# Designing a minibinder for a DUF4440 protein

How can a small protein cover oily side chains while also accommodating the charges around them? That is the chemical problem posed by this site on a DUF4440 domain-containing protein from Bacteroidota, where aromatic rings lie among lysines and arginines.

Target: MKQFLIVLTMLACGISSKAQTAEDSVKAVINKMFLAMKEGNGDNLKSTFSDSLVFQAISKNKDGRDVVKNVDPVGFINFISKEAPGNADERIVFDVVKVDGALAIAWTPYNFYYKGAFSHCGVNSFQLIRLNGEWKIQYLIDTRRKQGCVVQQ

Starting binder, 69 residues: QKFNPPNYDYYGILSVAKDAIAEARKQGNEEKAQQLEALMLQLMDNFDDEDKQEELMEQIAAVLEEVAQ

Backbone model:
């Protein structure tokens, strides 16, 4: 009886430790990013980024045409680090997550709330890389709009 | 647009504005702190209006200079 219970416990623990997927690890890094934003924790936010992160946004120029702009990750981290907890609240869903070895992508529709008020919505397109056994965000580009949100407000 | 897109700099300005709000409140200047907060919210709300963003960044810069005195 006791030896049988010990064997079942060890099998369950072994199965649990083998069952963690690369997809779960990728989602965890992205969730850590948005939790760090919500907490105003610049150090935890920075820890989700690779040192070579490219961060971009799609916006409108003066002619109303879509253009790509670079977002300085240092400026973004510094802004978040000065926010009170709860101020920068981005709520996502994972629509697509794909992993191929050390490469991953994620498509995350989002709504962004600032100081409790709806600010904007869009989609994040993530690229992640596994460096030294750790997943890091390597590329992020987003869209922004006030209407036609993918995720209901 | 070329292979080197322009910077989207408003997080940098917002970060500096957060410091100036804290400094204005330390000085007891709640009027300037509230003015900066309102401008920051307007800048964030106008993320897709380049002309309005330029206007708001200039207004923020002007208030930042006043707080620095």

All structures and effects on binding described here are computer predictions, not measurements. Each trial mutates the best design so far, called the parent, and is compared with it.

## L41W

Problem: What happens when Leu41, in the binder's second helix, becomes tryptophan?

Solution: L41W is predicted to bind worse and is dropped. Leucine rests against target Tyr114, whereas tryptophan finds no lasting partner, and binder Met44 loses target Phe79. The larger ring may not fit here.

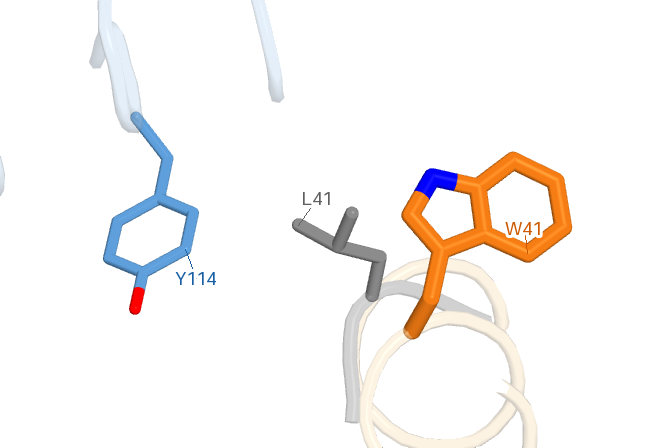
L41W near target Tyr114, with the old side chain gray, the new one orange and target residues blue. The close-ups each come from a single predicted structure, whose polar contacts are dashed; only those that persist from model to model count as bonds in the text.

## Y11Q

Problem: Can glutamine replace Tyr11 in the binder's first helix?

Solution: The modelled interaction gets weaker, so the parent stays. Tyrosine lies against target Val71, Phe76 and Phe79 and hydrogen-bonds to Arg144. Glutamine only grazes this patch, and its polar amide is probably a poor match for the oily surface.

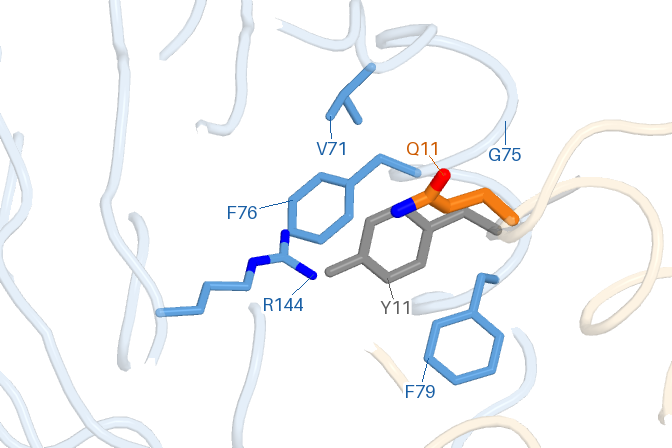
Y11Q with target Val71, Phe76, Phe79 and Arg144.

## Y11L

Problem: How does leucine fare at the same position?

Solution: Y11L is computed to be unfavorable and is discarded. Leucine keeps target Phe76 but loses Val71, Phe79 and the bond to Arg144. Hydrophobicity alone seems insufficient without the ring's breadth.

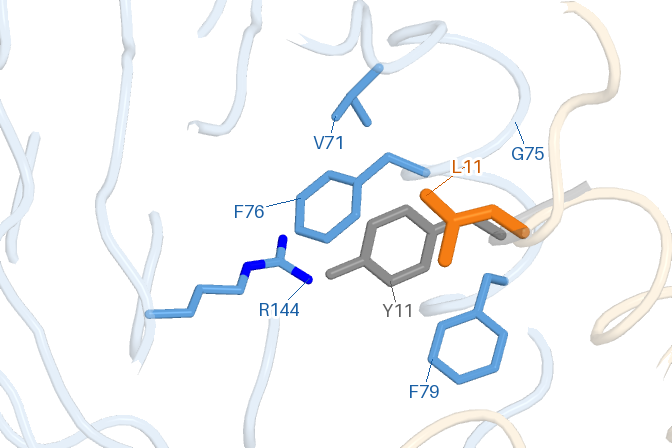
Y11L with target Val71, Phe76, Phe79 and Arg144.

## Q1V

Problem: Does valine in place of the binder's N-terminal Gln1 matter?

Solution: Predicted binding is essentially unchanged, and Gln1 stays. Neither side chain has a steady partner on the target.

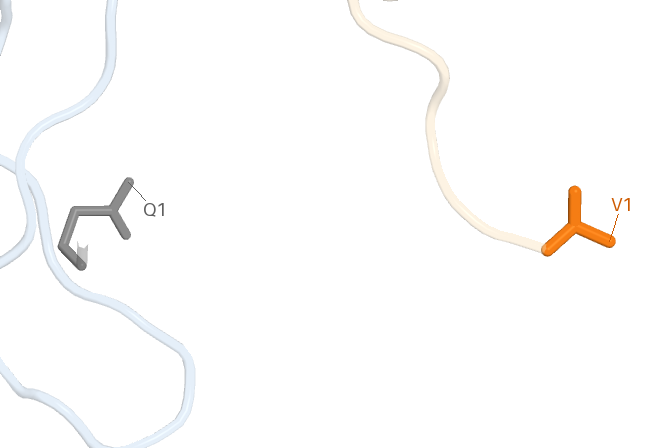
Q1V, with the old binder laid onto the new pose and no target residue close enough to draw.

## Y10E

Problem: What follows when Tyr10, in the binder's first helix, becomes glutamate?

Solution: Y10E is predicted to bind better and becomes the parent. A hydrogen bond to target Arg144 gives way to a salt bridge, and a negative carboxylate plausibly suits the positive arginine better than a neutral hydroxyl does.

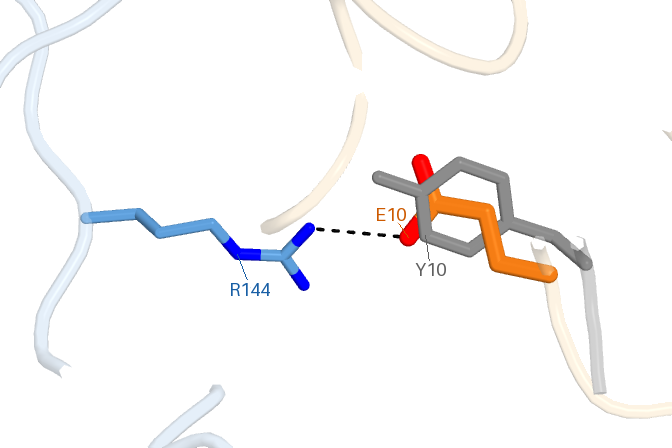
Y10E with target Arg144.

## D45Y

Problem: Can tyrosine stand in for Asp45 in the binder's second helix?

Solution: The modelled interaction weakens, so Asp45 remains. Tyrosine keeps the backbone hydrogen bond to target Lys146 but trades the salt bridge for simple contact. Binder Asp48 takes over that charge pairing, so the loss may instead involve binder Gln53, which lets go of target Lys69.

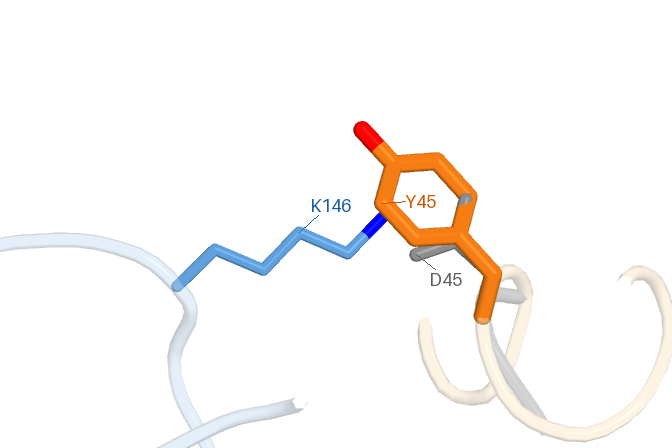
D45Y with target Lys146.

## D9E+M40Q+E50D

Problem: What comes of swapping acids at binder loop positions 9 and 50 while putting glutamine at 40 in the second helix?

Solution: The combination is computed to be unfavorable and is set aside. Gln40 gains a hydrogen bond to target Tyr114, and Asp50 a salt bridge to target Lys69. However, Glu9 loses aspartate's bond to the backbone of target Asp72, and binder Glu37 parts from target Lys115. No single mutation can be blamed.

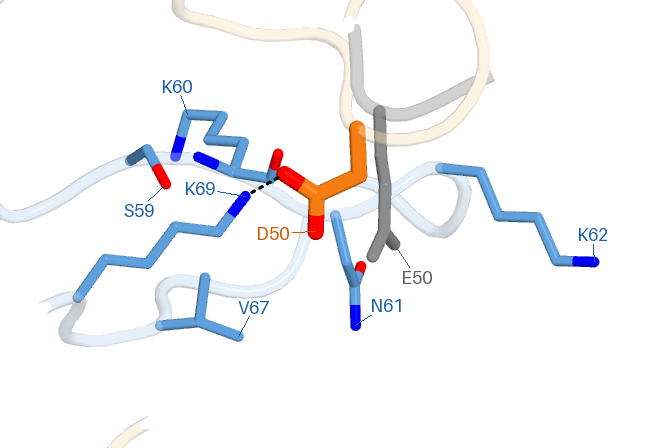
E50D with target Asn61, Lys62 and Lys69.

## Y11I

Problem: What does isoleucine do in place of binder Tyr11?

Solution: Y11I is predicted to bind worse and is not kept. Isoleucine still reaches target Val71, Phe76 and Phe79, but binder Ser15 loses target Asn78 and Lys82. The branched side chain may seat the helix differently.

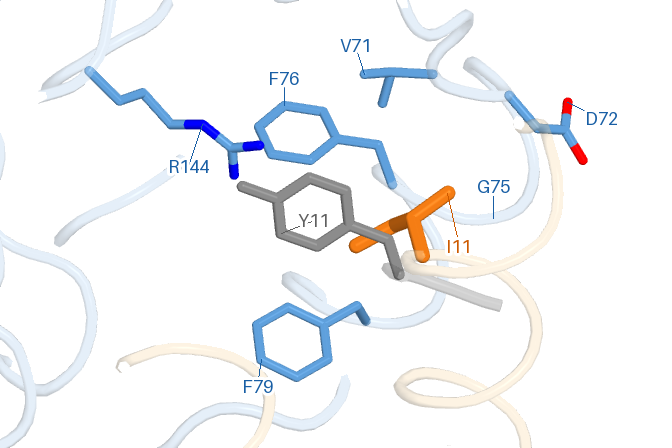
Y11I with target Val71, Phe76 and Phe79.

## L14E

Problem: How does glutamate fare in place of Leu14 in the binder's first helix?

Solution: The modelled interaction gets much weaker, and Leu14 stays. Both side chains touch target Phe79, but glutamate brings a charge against that ring, probably at a steep cost in lost hydration.

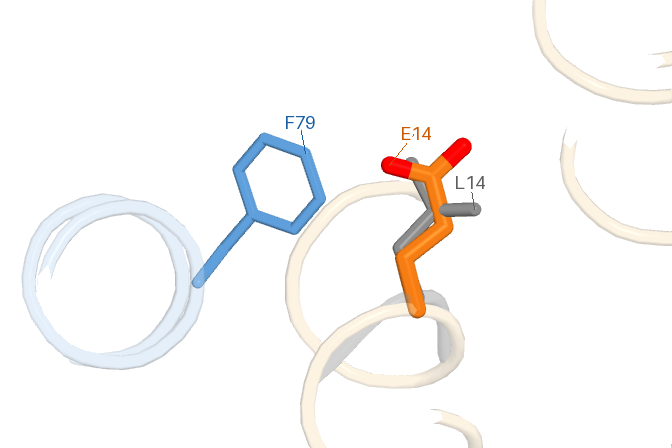
L14E with target Phe79.

## D48E

Problem: Does lengthening Asp48, in the loop after the binder's second helix, make a difference?

Solution: D48E is computed to be about neutral and is not adopted. Aspartate hydrogen-bonds to target Ser59 and the Lys60 backbone, while glutamate merely brushes Lys60, Arg144 and Arg145. The contacts do not explain why this costs so little.

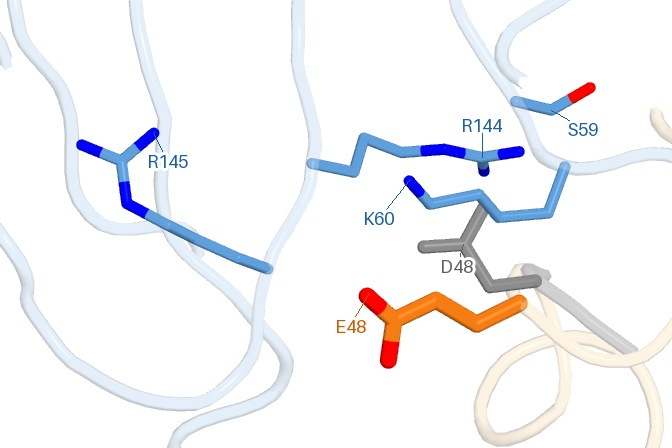
D48E with target Ser59, Lys60, Arg144 and Arg145.

## E10Y+M44V+D48S

Problem: What if binder position 10 returns to tyrosine, with valine at 44 in the second helix and serine at 48?

Solution: This variant is predicted to bind far worse and is dropped. Tyr10 forfeits the salt bridge to target Arg144. Val44 still touches target Tyr114, and Ser48 meets target Arg144 and Arg145 but loses Ser59. Undoing Y10E probably contributes, though the other mutations may too.

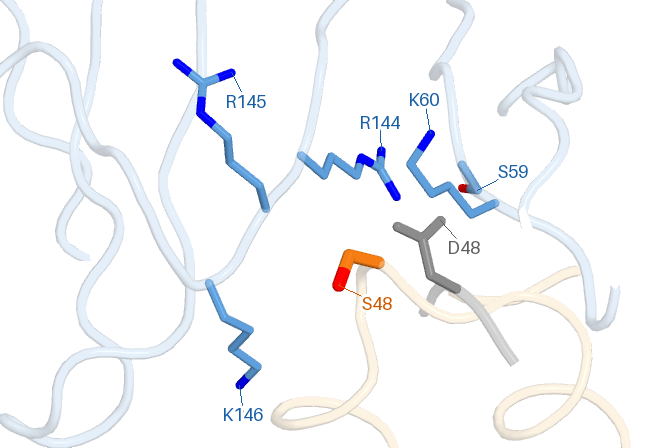
D48S with target Ser59, Lys60, Arg144 and Arg145.

## D9K+Y11K+D48Y

Problem: How does the binder respond to lysines at 9 and 11 plus tyrosine at 48?

Solution: The set is computed to be strongly unfavorable, so the parent stands. The complex has no reliable predicted arrangement, leaving no new contacts to read. Added positive charge facing a basic site, including at oily position 11, is one possible cause.

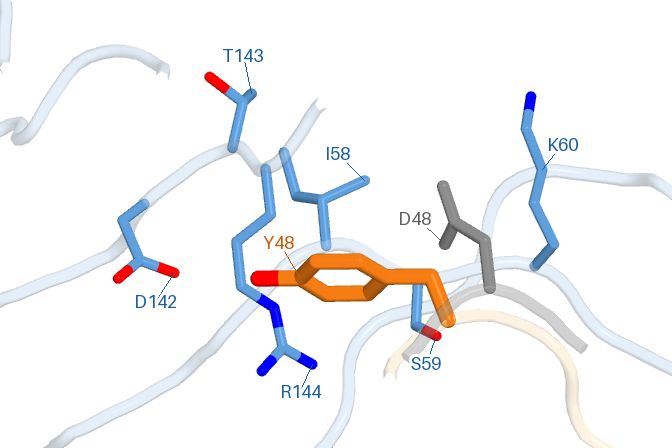
D48Y near target Ser59, Lys60 and Arg144, with the variant laid onto the parent's pose.

## D45E+F47V+E50R

Problem: What do glutamate at binder position 45, and valine at 47 and arginine at 50 in the following loop, do together?

Solution: The modelled interaction gets weaker, and none is kept. Glu45 loses the salt bridge to target Lys146. Val47 retains target His120 and Arg144 but not Arg145 or Lys146. Arg50 gains contacts along the target's strands, yet sits near the like charge of Arg144. Any of these could contribute.

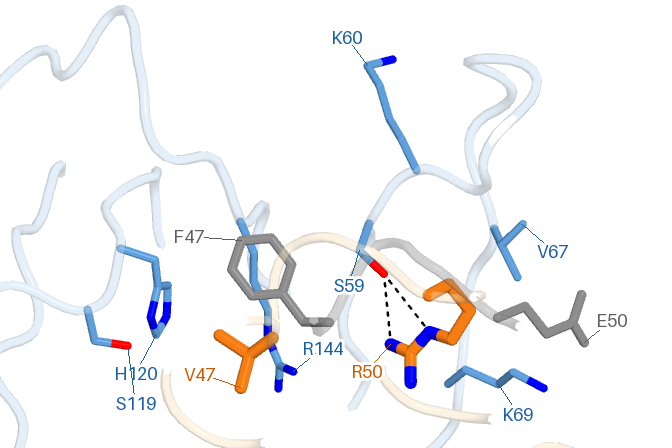
F47V+E50R with target Val67, Lys69, His120 and Arg144.

## Y11L+K18H+F47D

Problem: How do leucine at 11 and histidine at 18, in the binder's first helix, combine with aspartate at 47?

Solution: Predicted binding is much worse, and the parent is retained. Leu11, already unfavorable alone, misses target Val71. His18 reduces the salt bridge with target Glu83 to a hydrogen bond. Asp47 leaves target His120 and pairs with Arg144, perhaps displacing binder Glu10, which loses that partner.

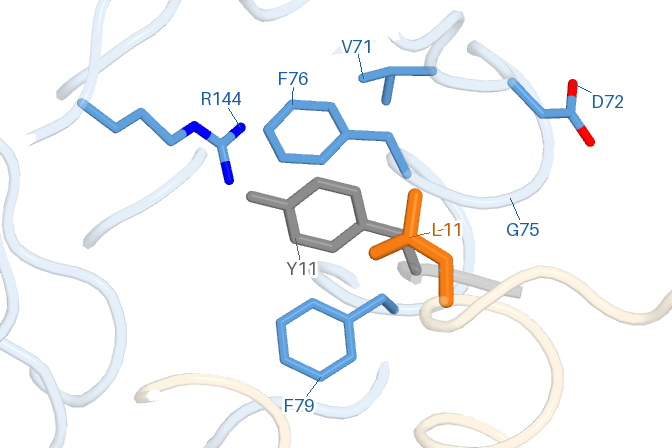
Y11L with target Val71, Gly75, Phe76 and Phe79.

## F47L

Problem: What does leucine alone do at binder loop position 47?

Solution: F47L is computed to be favorable and becomes the parent. Leucine keeps target His120 and Arg144, gives up Arg145 and Lys146, and moves a backbone hydrogen bond from Ser59 to Arg144. Binder Glu10 now also pairs with target Lys69, and binder Met44 reaches target Phe112. The smaller side chain may let the binder settle more snugly.

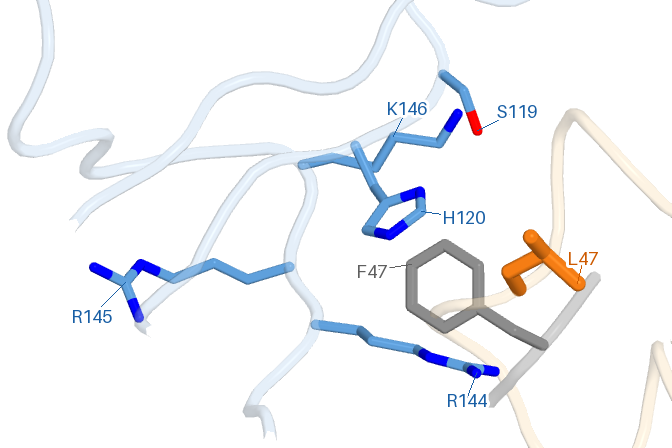
F47L with target His120, Arg144, Arg145 and Lys146.

## E37D

Problem: Does shortening Glu37 in the binder's second helix matter?

Solution: The modelled interaction holds about steady, and Glu37 stays. Either acid forms a salt bridge with target Lys115.

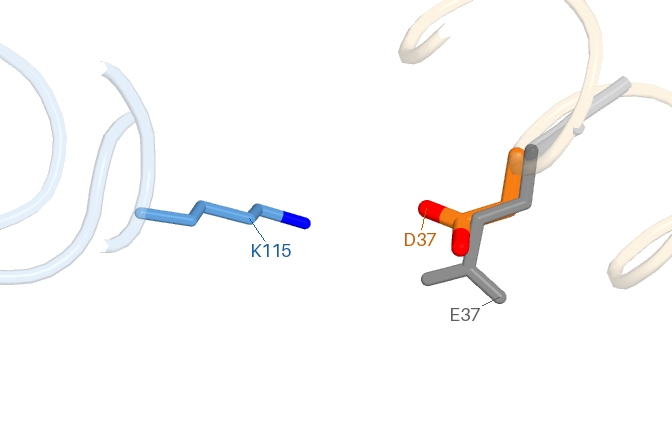
E37D with target Lys115.

## E10T+L14V+D51E

Problem: What results from threonine at binder position 10, valine at 14 and glutamate at 51 in the third helix?

Solution: Predicted binding is about the same, so the parent is unchanged. Thr10 loses the salt bridges to target Lys69 and Arg144. Val14 still touches target Phe79, while Glu51 keeps target Lys62 but loses Asn61. The contacts do not explain the even result, which cautions against calling Glu10 essential.

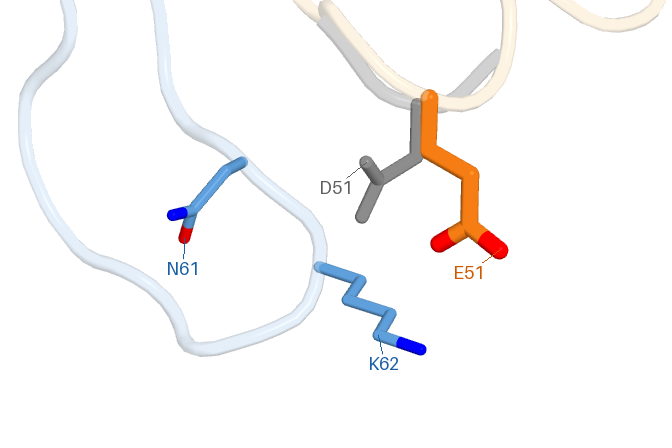
D51E with target Asn61 and Lys62.

## Y11F+D45M+E50Y

Problem: How does the binder fare with phenylalanine at 11, methionine at 45 and tyrosine at 50?

Solution: The combination is predicted to bind better and is adopted. Phe11 gives up the hydrogen bond to target Arg144 but still covers Val71, Phe76 and Phe79. Met45 reaches target Ala117 and Ser119, and Tyr50 lies along target Asn61, Val67 and Lys69. The salt bridges lost at 45 and 50 reappear between binder Asp48 and target Lys146, and binder Glu54 and target Lys69. Broader packing with charges still paired may explain the gain, but no mutation can be credited alone.

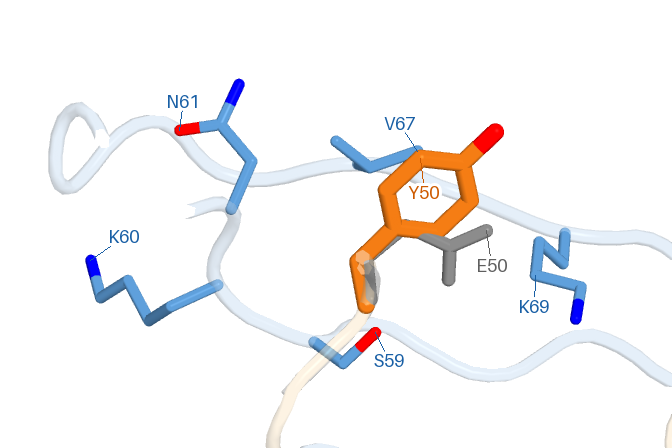
E50Y with target Asn61, Val67 and Lys69.

## The overall best design

The best design carries Y10E+Y11F+D45M+F47L+E50Y and is predicted, with a confidently modelled interface, to bind far better than the start.

Final binder: QKFNPPNYDEFGILSVAKDAIAEARKQGNEEKAQQLEALMLQLMMNLDDYDKQEELMEQIAAVLEEVAQ

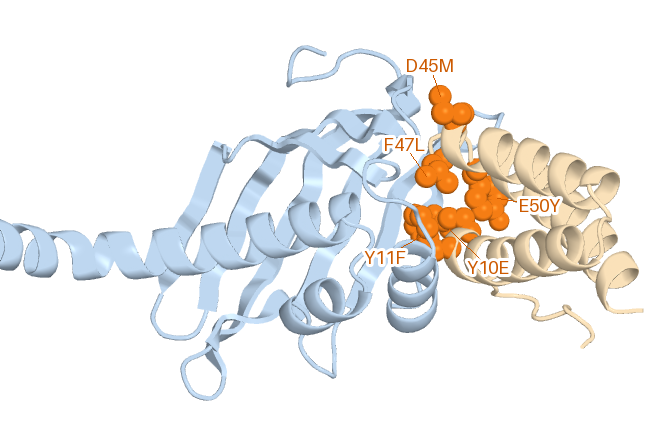
The final complex, with the target pale blue, the binder pale orange and side chains that differ from the start as orange spheres.

## What this target wants from a binder

The predictions favor an aromatic ring at binder position 11, over target Val71, Phe76 and Phe79, and a nonpolar side chain at 14, against Phe79. They prefer leucine to tryptophan at 41, beside target Tyr114, and to phenylalanine at 47, beside target His120 and Arg144. Met45 and Tyr50 are supported only together with Phe11.

Around this core, the favored design sets binder Glu10, Asp19, Asp48 and Glu54 against target Arg144, Lys82, Lys146 and Lys69, respectively, and binder Lys18 against target Glu83. The predictions discourage glutamine, leucine or isoleucine at 11, glutamate at 14 and tyrosine at 45. Added positive charge also looks unfavorable, though it appears only in combinations.